Interviewer: How does a binder grip a surface that sets exposed aromatic rings beside charged arginines? The target is a DNA-binding XRE family transcriptional regulator from Comamonadaceae.

Its sequence is: MAHLKSIRERLGLSQAELGAVMGCVQGNITAYEREDKPRPVPHWRAAKVIAFARSRDLVLSFDHFYSDTPLPERAVAEAVAHG

The binder, a 94-residue miniprotein, starts as: SKITLEELKKELSKRLKKALKEQGLDISEKEIEEYIKKFTKNVNLEELEAIAKLLAKDKKEARKKLPEIVNEMIDDLVDDILSIIKKKLKKKSN

Here is the predicted structure of the unmutated complex.
């Protein structure tokens, strides 16, 4: 299950860009995103993604990284005027 | 509930040395220390403590979560460092 990949794609980031957010090289992201043998994402790196996503109006929790919690319906910038 | 950066570096070094030995890779103690310093430069214990608090409902649970968070980070860093070392030494081990 590639939870990190879904999050990255929602944020519109390349693997290299997500690596910059997490403080790691792109190769780490490739390993974290493998479906067959995913490398576990440590919480300290997931936390950096959570913080970054908030700056993009995407509210994440650790559950989005480690359980089947569905991503919020992303109101991209144009839908920020939610009510 | 107290994890020091020194303790973290010591554990990382221990696990890295064990992993190197298991894979038949031999690098100096000095090089190991340089990798440890480089890869722990951005470690912020306050951030790790905050993560543990977020994952826990009370102080008792936070005390249990913090070592788990640290352990995850160490495992991840060992994999990073090993990958670099293996790339560097593959030719020399042949």
């Amino acid at each position: 299950m590639a939870h990190l990949k879904s999050i990255r794609e929602r944020l519109g980031l390349s693997q290299a860009e997500l690596g910059a957010v997490m403080g790691c090289v792109q190769g780490n992201i490739t390993a974290y995103e493998r479906e067959d043998k995913p490398r576990p994402v440590p919480h300290w790196r997931a936390a950096k993604v959570i913080a970054f996503a908030r700056s993009r109006d995407l509210v994440l929790s650790f559950d989005h990284f480690y359980s089947d919690t569905p991503l919020p319906e992303r109101a991209v910038a144009e839908a920020v005027a939610h009510g | 509930s107290k994890i020091t950066l020194e303790e973290l570096k010591k554990e990382l070094s221990k696990r890295l040395k064990k992993a190197l030995k298991e894979q038949g890779l031999d690098i100096s103690e000095k090089e190991i220390e340089e990798y440890i310093k480089k890869f722990t430069k951005n470690v912020n214990l306050e951030e790790l403590e905050a993560i543990a608090k977020l994952l826990a409902k009370d102080k008792k649970e936070a005390r249990k979560k913090l070592p788990e968070i640290v352990n995850e980070m160490i495992d991840d860093l060992v994999d990073d460092i090993l990958s670099i070392i293996k790339k560097k030494l593959k030719k020399k081990s042949n």

Designer: Initially, the binder's third helix lays Leu48, Ile51, Leu54 and Leu55 across a patch that includes the target's His43, Trp44 and Phe62. Its fourth helix offers Asp76, Asp79 and Asp80 to the target's Arg39 and Arg45. All structures and binding effects here are model predictions, and experiments might disagree.

Interviewer: What's the verdict on mutating the binder's Glu72 to Lys, Met73 to Leu and Leu77 to Lys?

Designer: Unfavourable, with weaker predicted binding, so the starting design stays. Glu72 hydrogen-bonds to the target's His43, whereas lysine only rests against its Pro42. Leu73 still meets the target's Trp44. Added positive charge near arginines may hurt, but no mutation is isolated.

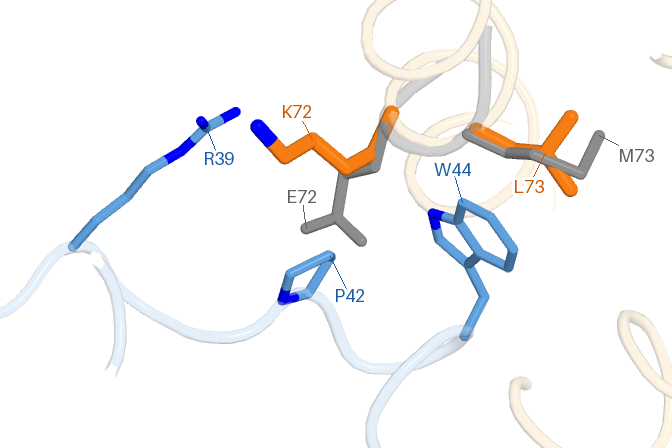
Glu72 to Lys and Met73 to Leu near target Arg39, Pro42 and Trp44, with old side chains gray, new ones orange and target residues blue. In every panel, a dashed line is a polar contact in that particular model; only those that persist from model to model count as bonds in the text.

Interviewer: Could Asn42 to Gln strengthen the binder's hold?

Designer: Yes, it's predicted to, and this becomes the best design so far. Asparagine, in the second helix, makes no lasting contact. Glutamine lies against the target's Trp44, probably because its extra methylene supplies the reach.

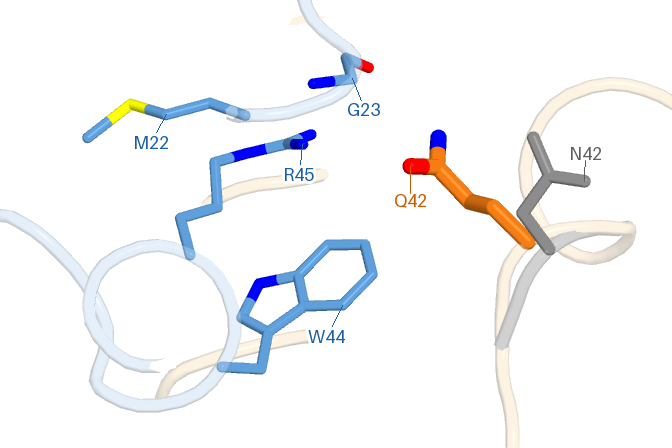
Asn42 to Gln, with target Met22, Gly23, Trp44 and Arg45.

Interviewer: Building on that, after Leu54 to Ile, Glu68 to Lys and Met73 to Ser, does it bind more or less tightly?

Designer: More tightly in the model, so all three carry forward. The pose shifts, and Ile54 adds the target's Asp63 and Tyr66 to leucine's contact with Phe62. Ser73 still touches target Trp44, while position 68 stays off the interface. The binder's Gln42 and Asn44 gain backbone hydrogen bonds with target His43, and Gln42 also bonds to Trp44. The credit is shared.

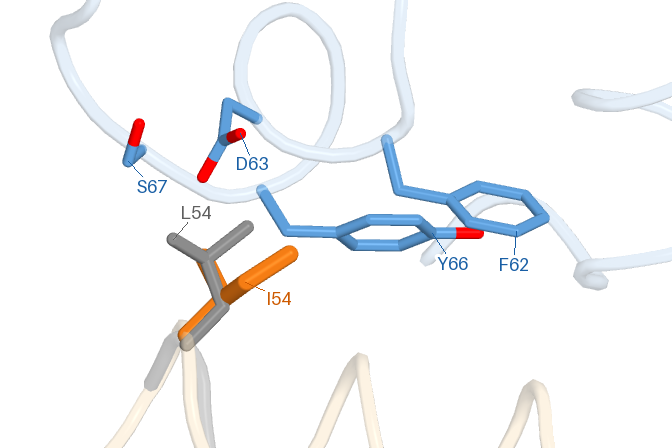
Leu54 to Ile, with target Phe62, Asp63, Tyr66 and Ser67.

Interviewer: Explain briefly how the binder's Asn44 to Arg changes binding.

Designer: It sharply erodes predicted binding and is dropped. This loop residue keeps its backbone bond with the target's His43 and now also presses against it, while the binder's Gln42 loses its backbone bond there. Arginine's bulk or charge may suit the loop poorly.

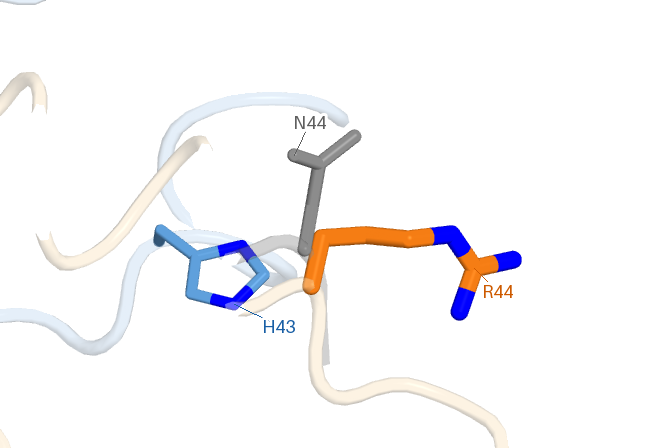
Asn44 to Arg, with target His43.

Interviewer: With Ala50 to Arg, Ile69 to Val and Lys91 to Ala, does binding go down?

Designer: Yes, the prediction goes down, so none is kept. Arg50 reaches the target's Phe62, which alanine doesn't, but the binder's Ile51 loses that ring, perhaps displaced. Positions 69 and 91 make no steady contact either way.

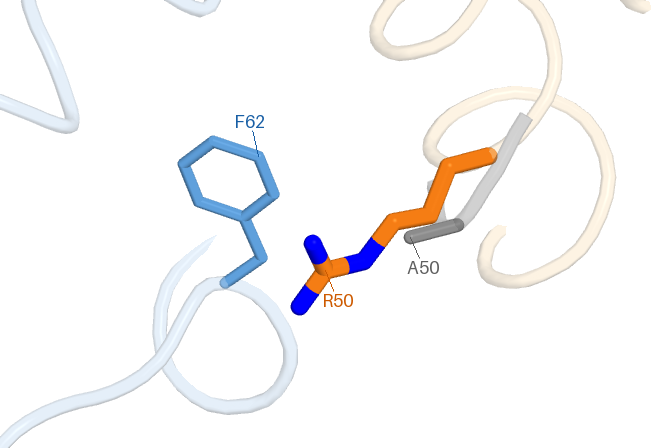
Ala50 to Arg, with target Phe62.

Interviewer: How do Gln42 to Asn, Ile51 to Val and Ser73 to Asp change affinity?

Designer: They lower predicted affinity and are set aside. Asn42 lacks glutamine's hydrogen bonds, consistent with the earlier preference for the longer amide. Val51 lets go of the target's His43. Asp73 gains a hydrogen bond to that histidine, apparently without compensating.

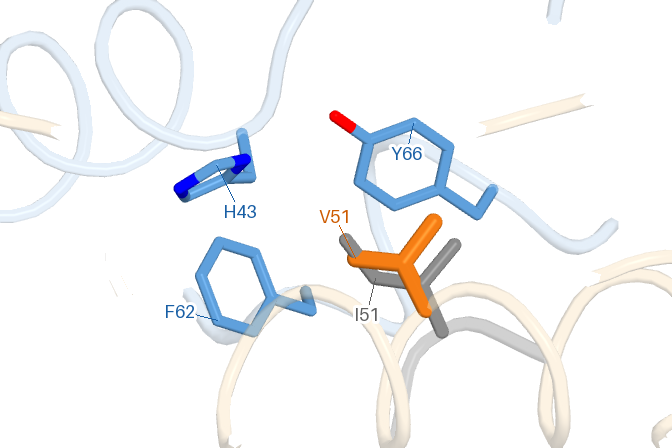
Ile51 to Val, with target His43, Phe62 and Tyr66.

Interviewer: What's the verdict on Glu29 to Asp?

Designer: Neutral, with computed binding about the same, so Glu29 stays. Neither acid, in the second helix, engages the target. The binder's Gln42 loses its backbone bond with target His43 here too, suggesting that bond is dispensable.

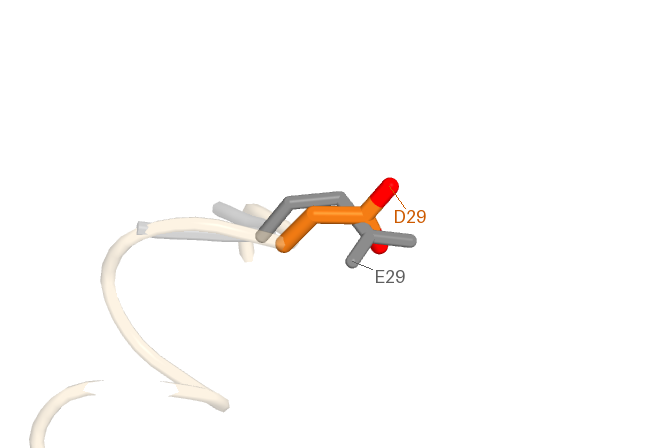
Glu29 to Asp, with no target residue near enough to draw.

Interviewer: Could Asp75 to Ile boost binding?

Designer: No, the model has it weakening, so Asp75 remains. Aspartate only grazes the target's Arg39, and isoleucine has no stable partner. Negative charge near that arginine may help even without a salt bridge.

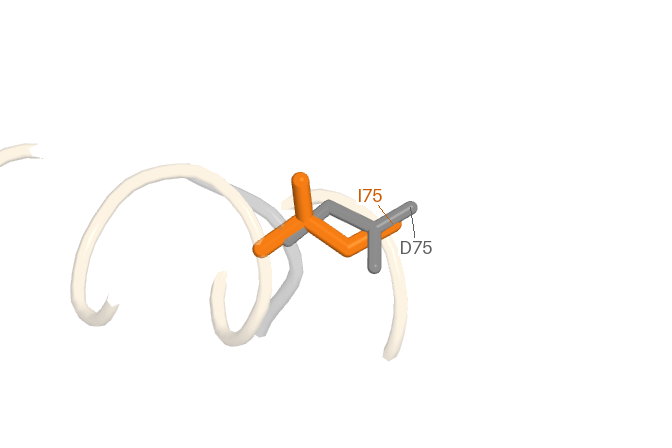
Asp75 to Ile, with no target residue in drawing range.

Interviewer: After Ile54 to Leu, Glu72 to Asp and Ser73 to Ile, is binding tighter or looser?

Designer: Much looser, by prediction, so the step is discarded. Leu54 keeps isoleucine's partners, Asp72 meets the target's Arg39, and Ile73 adds target Pro42 to Trp44. The binder's Ile51 loses target Phe62. Crowding at 73 is conceivable, but the contacts don't explain so large a drop.

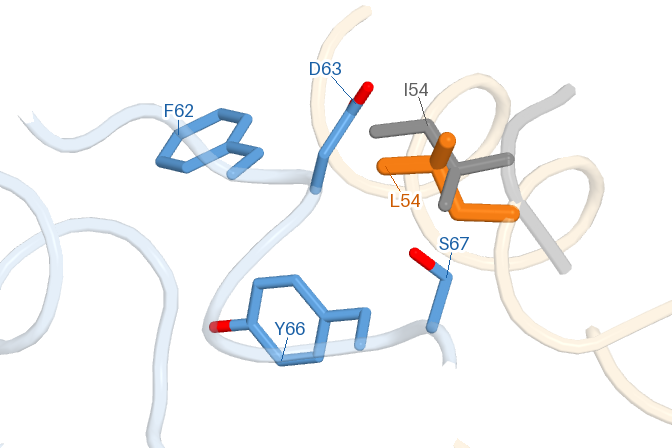
Ile54 to Leu, with target Phe62, Asp63, Tyr66 and Ser67.

Interviewer: What do Glu47 to Ala, Asp79 to Phe and Asp80 to Glu do?

Designer: They erode modelled binding and aren't kept. Ala47 still touches the target's His43 and Phe62, and Glu80 preserves the salt bridge to its Arg45. Phe79 cannot replace aspartate's salt bridge to target Arg39, making it the likeliest cause.

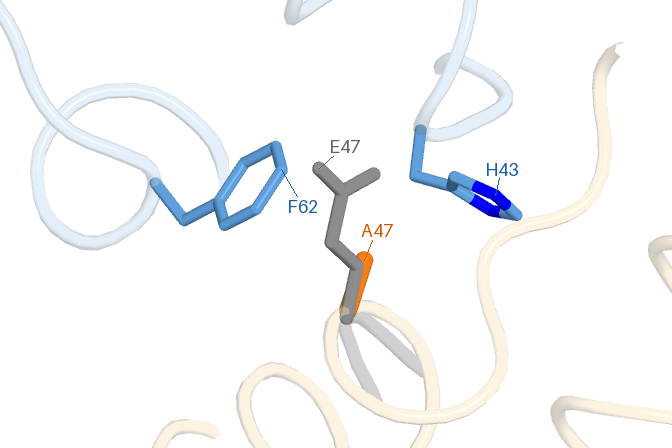
Glu47 to Ala, with target His43 and Phe62.

Interviewer: Does binding fall with Ile51 to Asn, Leu55 to Gln and Ser73 to Met?

Designer: Yes, predicted binding falls steeply, and we keep the best design so far. The model can't place this variant reliably, so its contacts are unknown. Ile51 and Leu55 normally cover the target's Tyr66, with Ile51 also on His43 and Phe62. Polar amides plausibly cover those rings poorly.

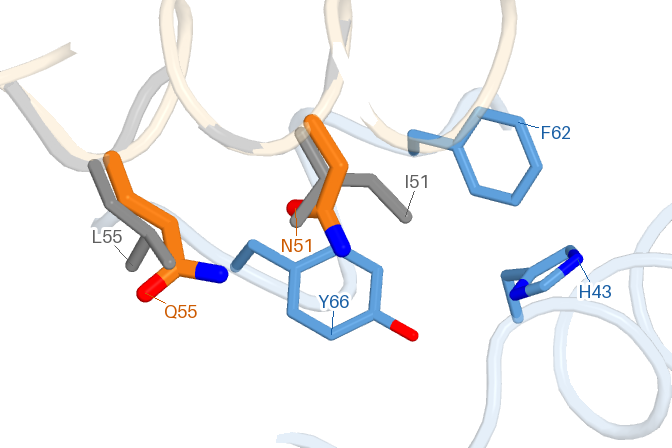
Ile51 to Asn and Leu55 to Gln, laid onto the earlier pose, with target His43, Phe62 and Tyr66.

Interviewer: How does Leu77 to Gln change affinity?

Designer: It greatly lowers computed affinity, so leucine stays. Both side chains touch the target's Trp44, which suggests the indole needs a nonpolar neighbour here. Lysine at 77 also belongs to a weaker variant.

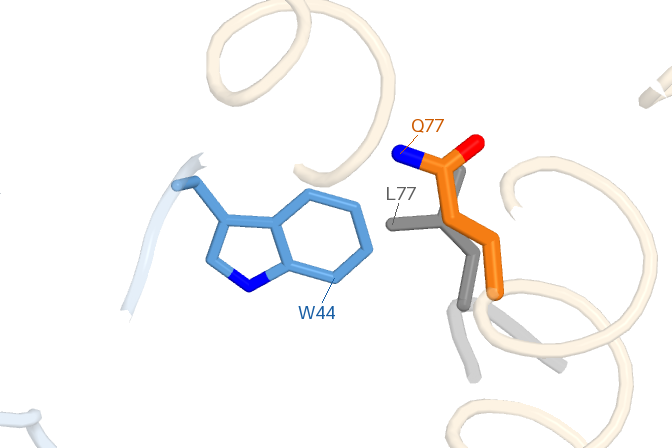
Leu77 to Gln, with target Trp44.

Interviewer: And the verdict on Glu47 to Gln, Ile54 to Val and Asp75 to Gln?

Designer: Very unfavourable in the prediction, and none carries forward. No trustworthy pose emerges. The step shortens a side chain lying on the target's Phe62 and Tyr66 and removes two negative charges, including the one near its Arg39. Any of these could matter.

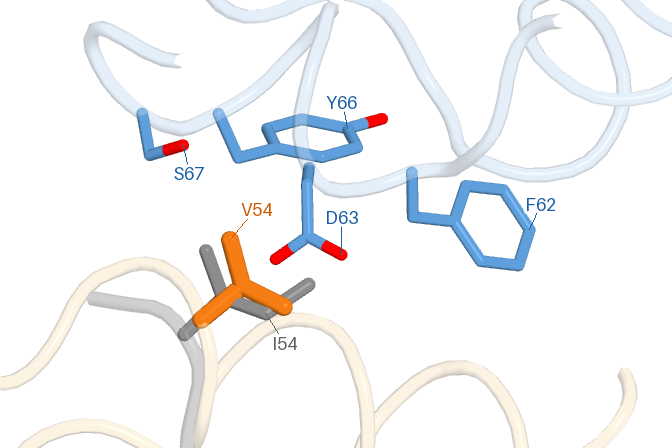
Ile54 to Val, laid onto the earlier pose, with target Phe62, Asp63, Tyr66 and Ser67.

Interviewer: Could Gln42 to Tyr, Leu55 to Met and Asp76 to Tyr improve binding?

Designer: No, they're expected to reduce it, so the set is dropped. Tyr76 spreads over the target's Arg39, Pro40, Pro42 and Trp44, but trades a salt bridge to Arg39 for hydrogen bonding. Tyr42 loses glutamine's bond to target Trp44, while Met55 keeps target Tyr66. Broader contact may not repay the lost charge.

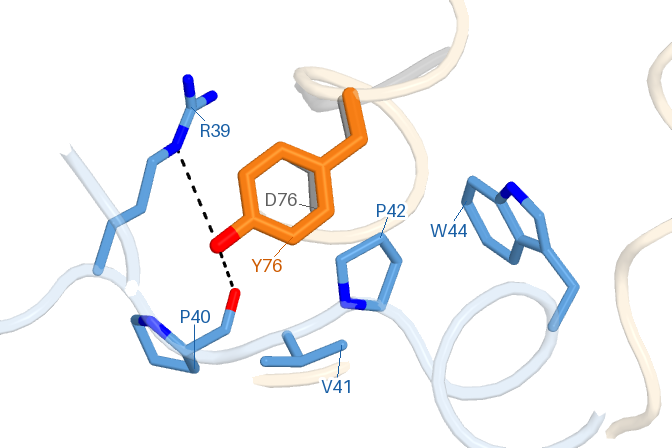
Asp76 to Tyr, with target Arg39, Pro40, Val41, Pro42 and Trp44.

Interviewer: After Leu48 to Val, does it bind more or less tightly?

Designer: Far less tightly in the model, so Leu48 stays. Leucine sits against the target's His43, which valine hardly reaches. The binder's Gln42 also loses its hydrogen bonds, and its Ile51 leaves target Phe62, so leucine's length may seat the surrounding interface.

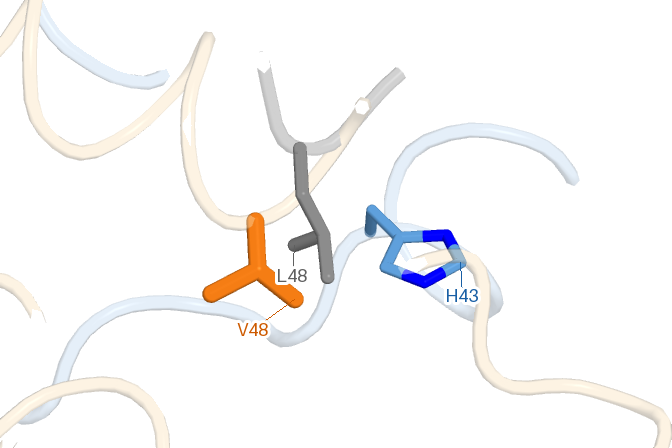
Leu48 to Val, with target His43.

Interviewer: Explain briefly the effect of Ile27 to Val, Ile69 to Val and Glu72 to Gly.

Designer: They boost predicted binding, giving a new best design so far. Val27 is in a loop off the interface, and Val69 and Gly72 merely brush the target. The binder's Val43 now meets target Trp44, while its Asp76 leaves that ring and hydrogen-bonds to target Tyr32. Smaller side chains may let the fourth helix settle, but both new contacts also appear in weaker variants, so the cause is uncertain.

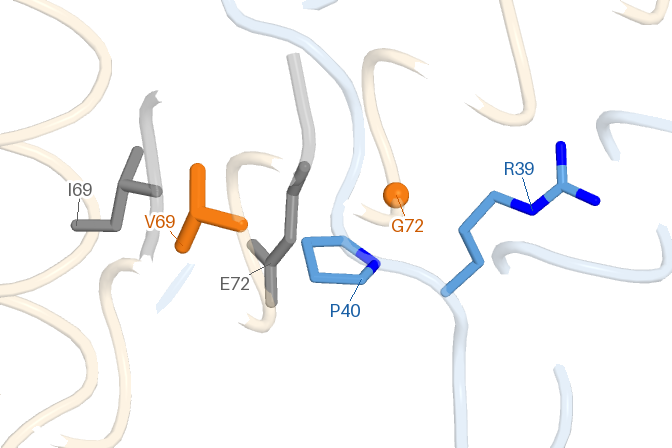
Glu72 to Gly and Ile69 to Val, with target Arg39 and Pro40.

Interviewer: From there, does Leu55 to Met alone send binding down?

Designer: No, predicted binding goes up instead, and the mutation is kept. Both residues lie on the target's Tyr66, and the binder's Ile54 loses target Asp63, so no added contact explains the gain. Flexible, sulfur-bearing methionine may fit the ring better. The earlier loss with Met55 probably comes from the accompanying tyrosines.

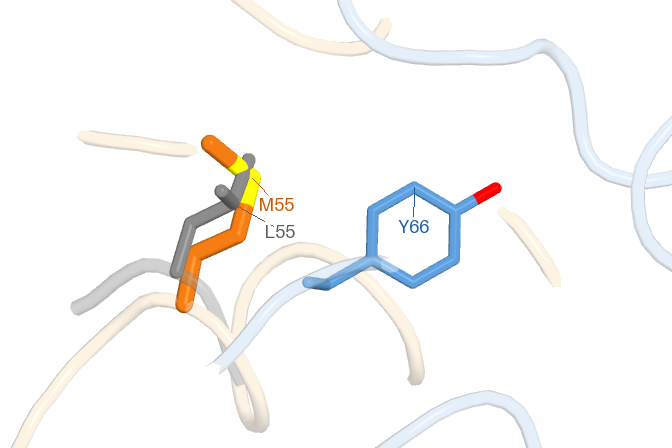
Leu55 to Met, with target Tyr66.

Interviewer: How do Glu47 to Ala, Ile51 to Val and Lys91 to Ala change affinity?

Designer: They leave predicted affinity about level and aren't adopted. Ala47 gives up the target's Phe62 and Val51 its His43, but each still touches the ring the other leaves. Position 91 remains out of contact.

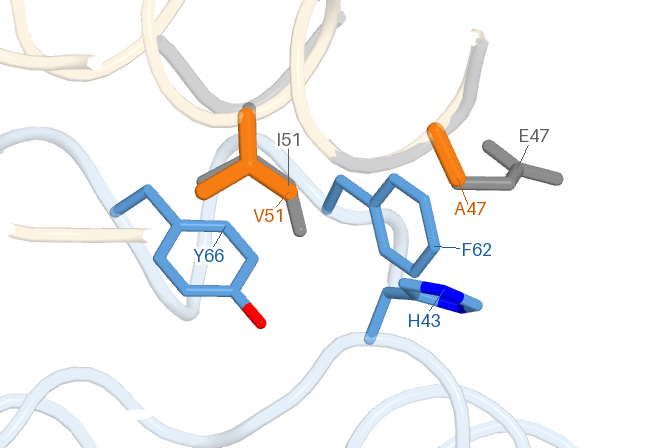
Ile51 to Val and Glu47 to Ala, with target His43, Phe62 and Tyr66.

Interviewer: Which design is best overall?

Designer: The one combining Val27, Gln42, Ile54, Met55, Lys68, Val69, Gly72 and Ser73. It has a confidently modelled interface and is predicted to bind far better than the start.

Its sequence is: SKITLEELKKELSKRLKKALKEQGLDVSEKEIEEYIKKFTKQVNLEELEAIAKIMAKDKKEARKKLPKVVNGSIDDLVDDILSIIKKKLKKKSN

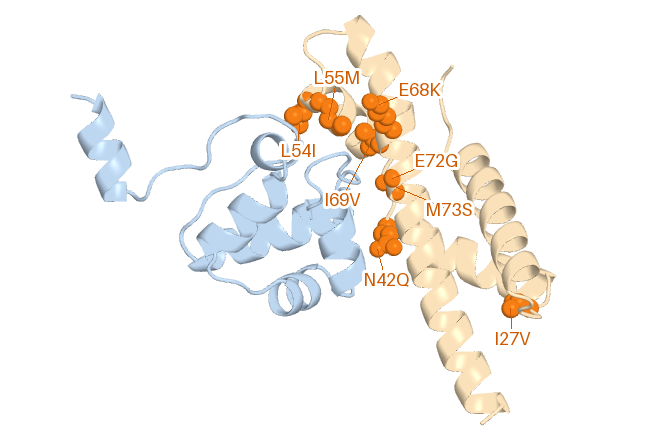
The final complex, with the target pale blue, the binder pale orange and side chains that differ from the start as orange spheres.

Interviewer: So what does this target want from a binder?

Designer: The predictions favour nonpolar cover for its rings: the binder's Leu48 on target His43, Ile51 and Ile54 on Phe62 and Tyr66, Met55 on Tyr66, and Leu77 on Trp44, with Gln42 reaching that same indole. They also favour binder aspartates at 75, 76, 79 and 80, facing the target's Arg39 and Arg45. Small residues at binder positions 72 and 73 look suitable, though their benefit is never isolated, and 47 and 51 tolerate some trimming.

They argue against shortening the binder's Leu48, putting arginine at 44, placing polar side chains at 77 and probably at 51 and 55, or exchanging the aspartates for bulky uncharged residues.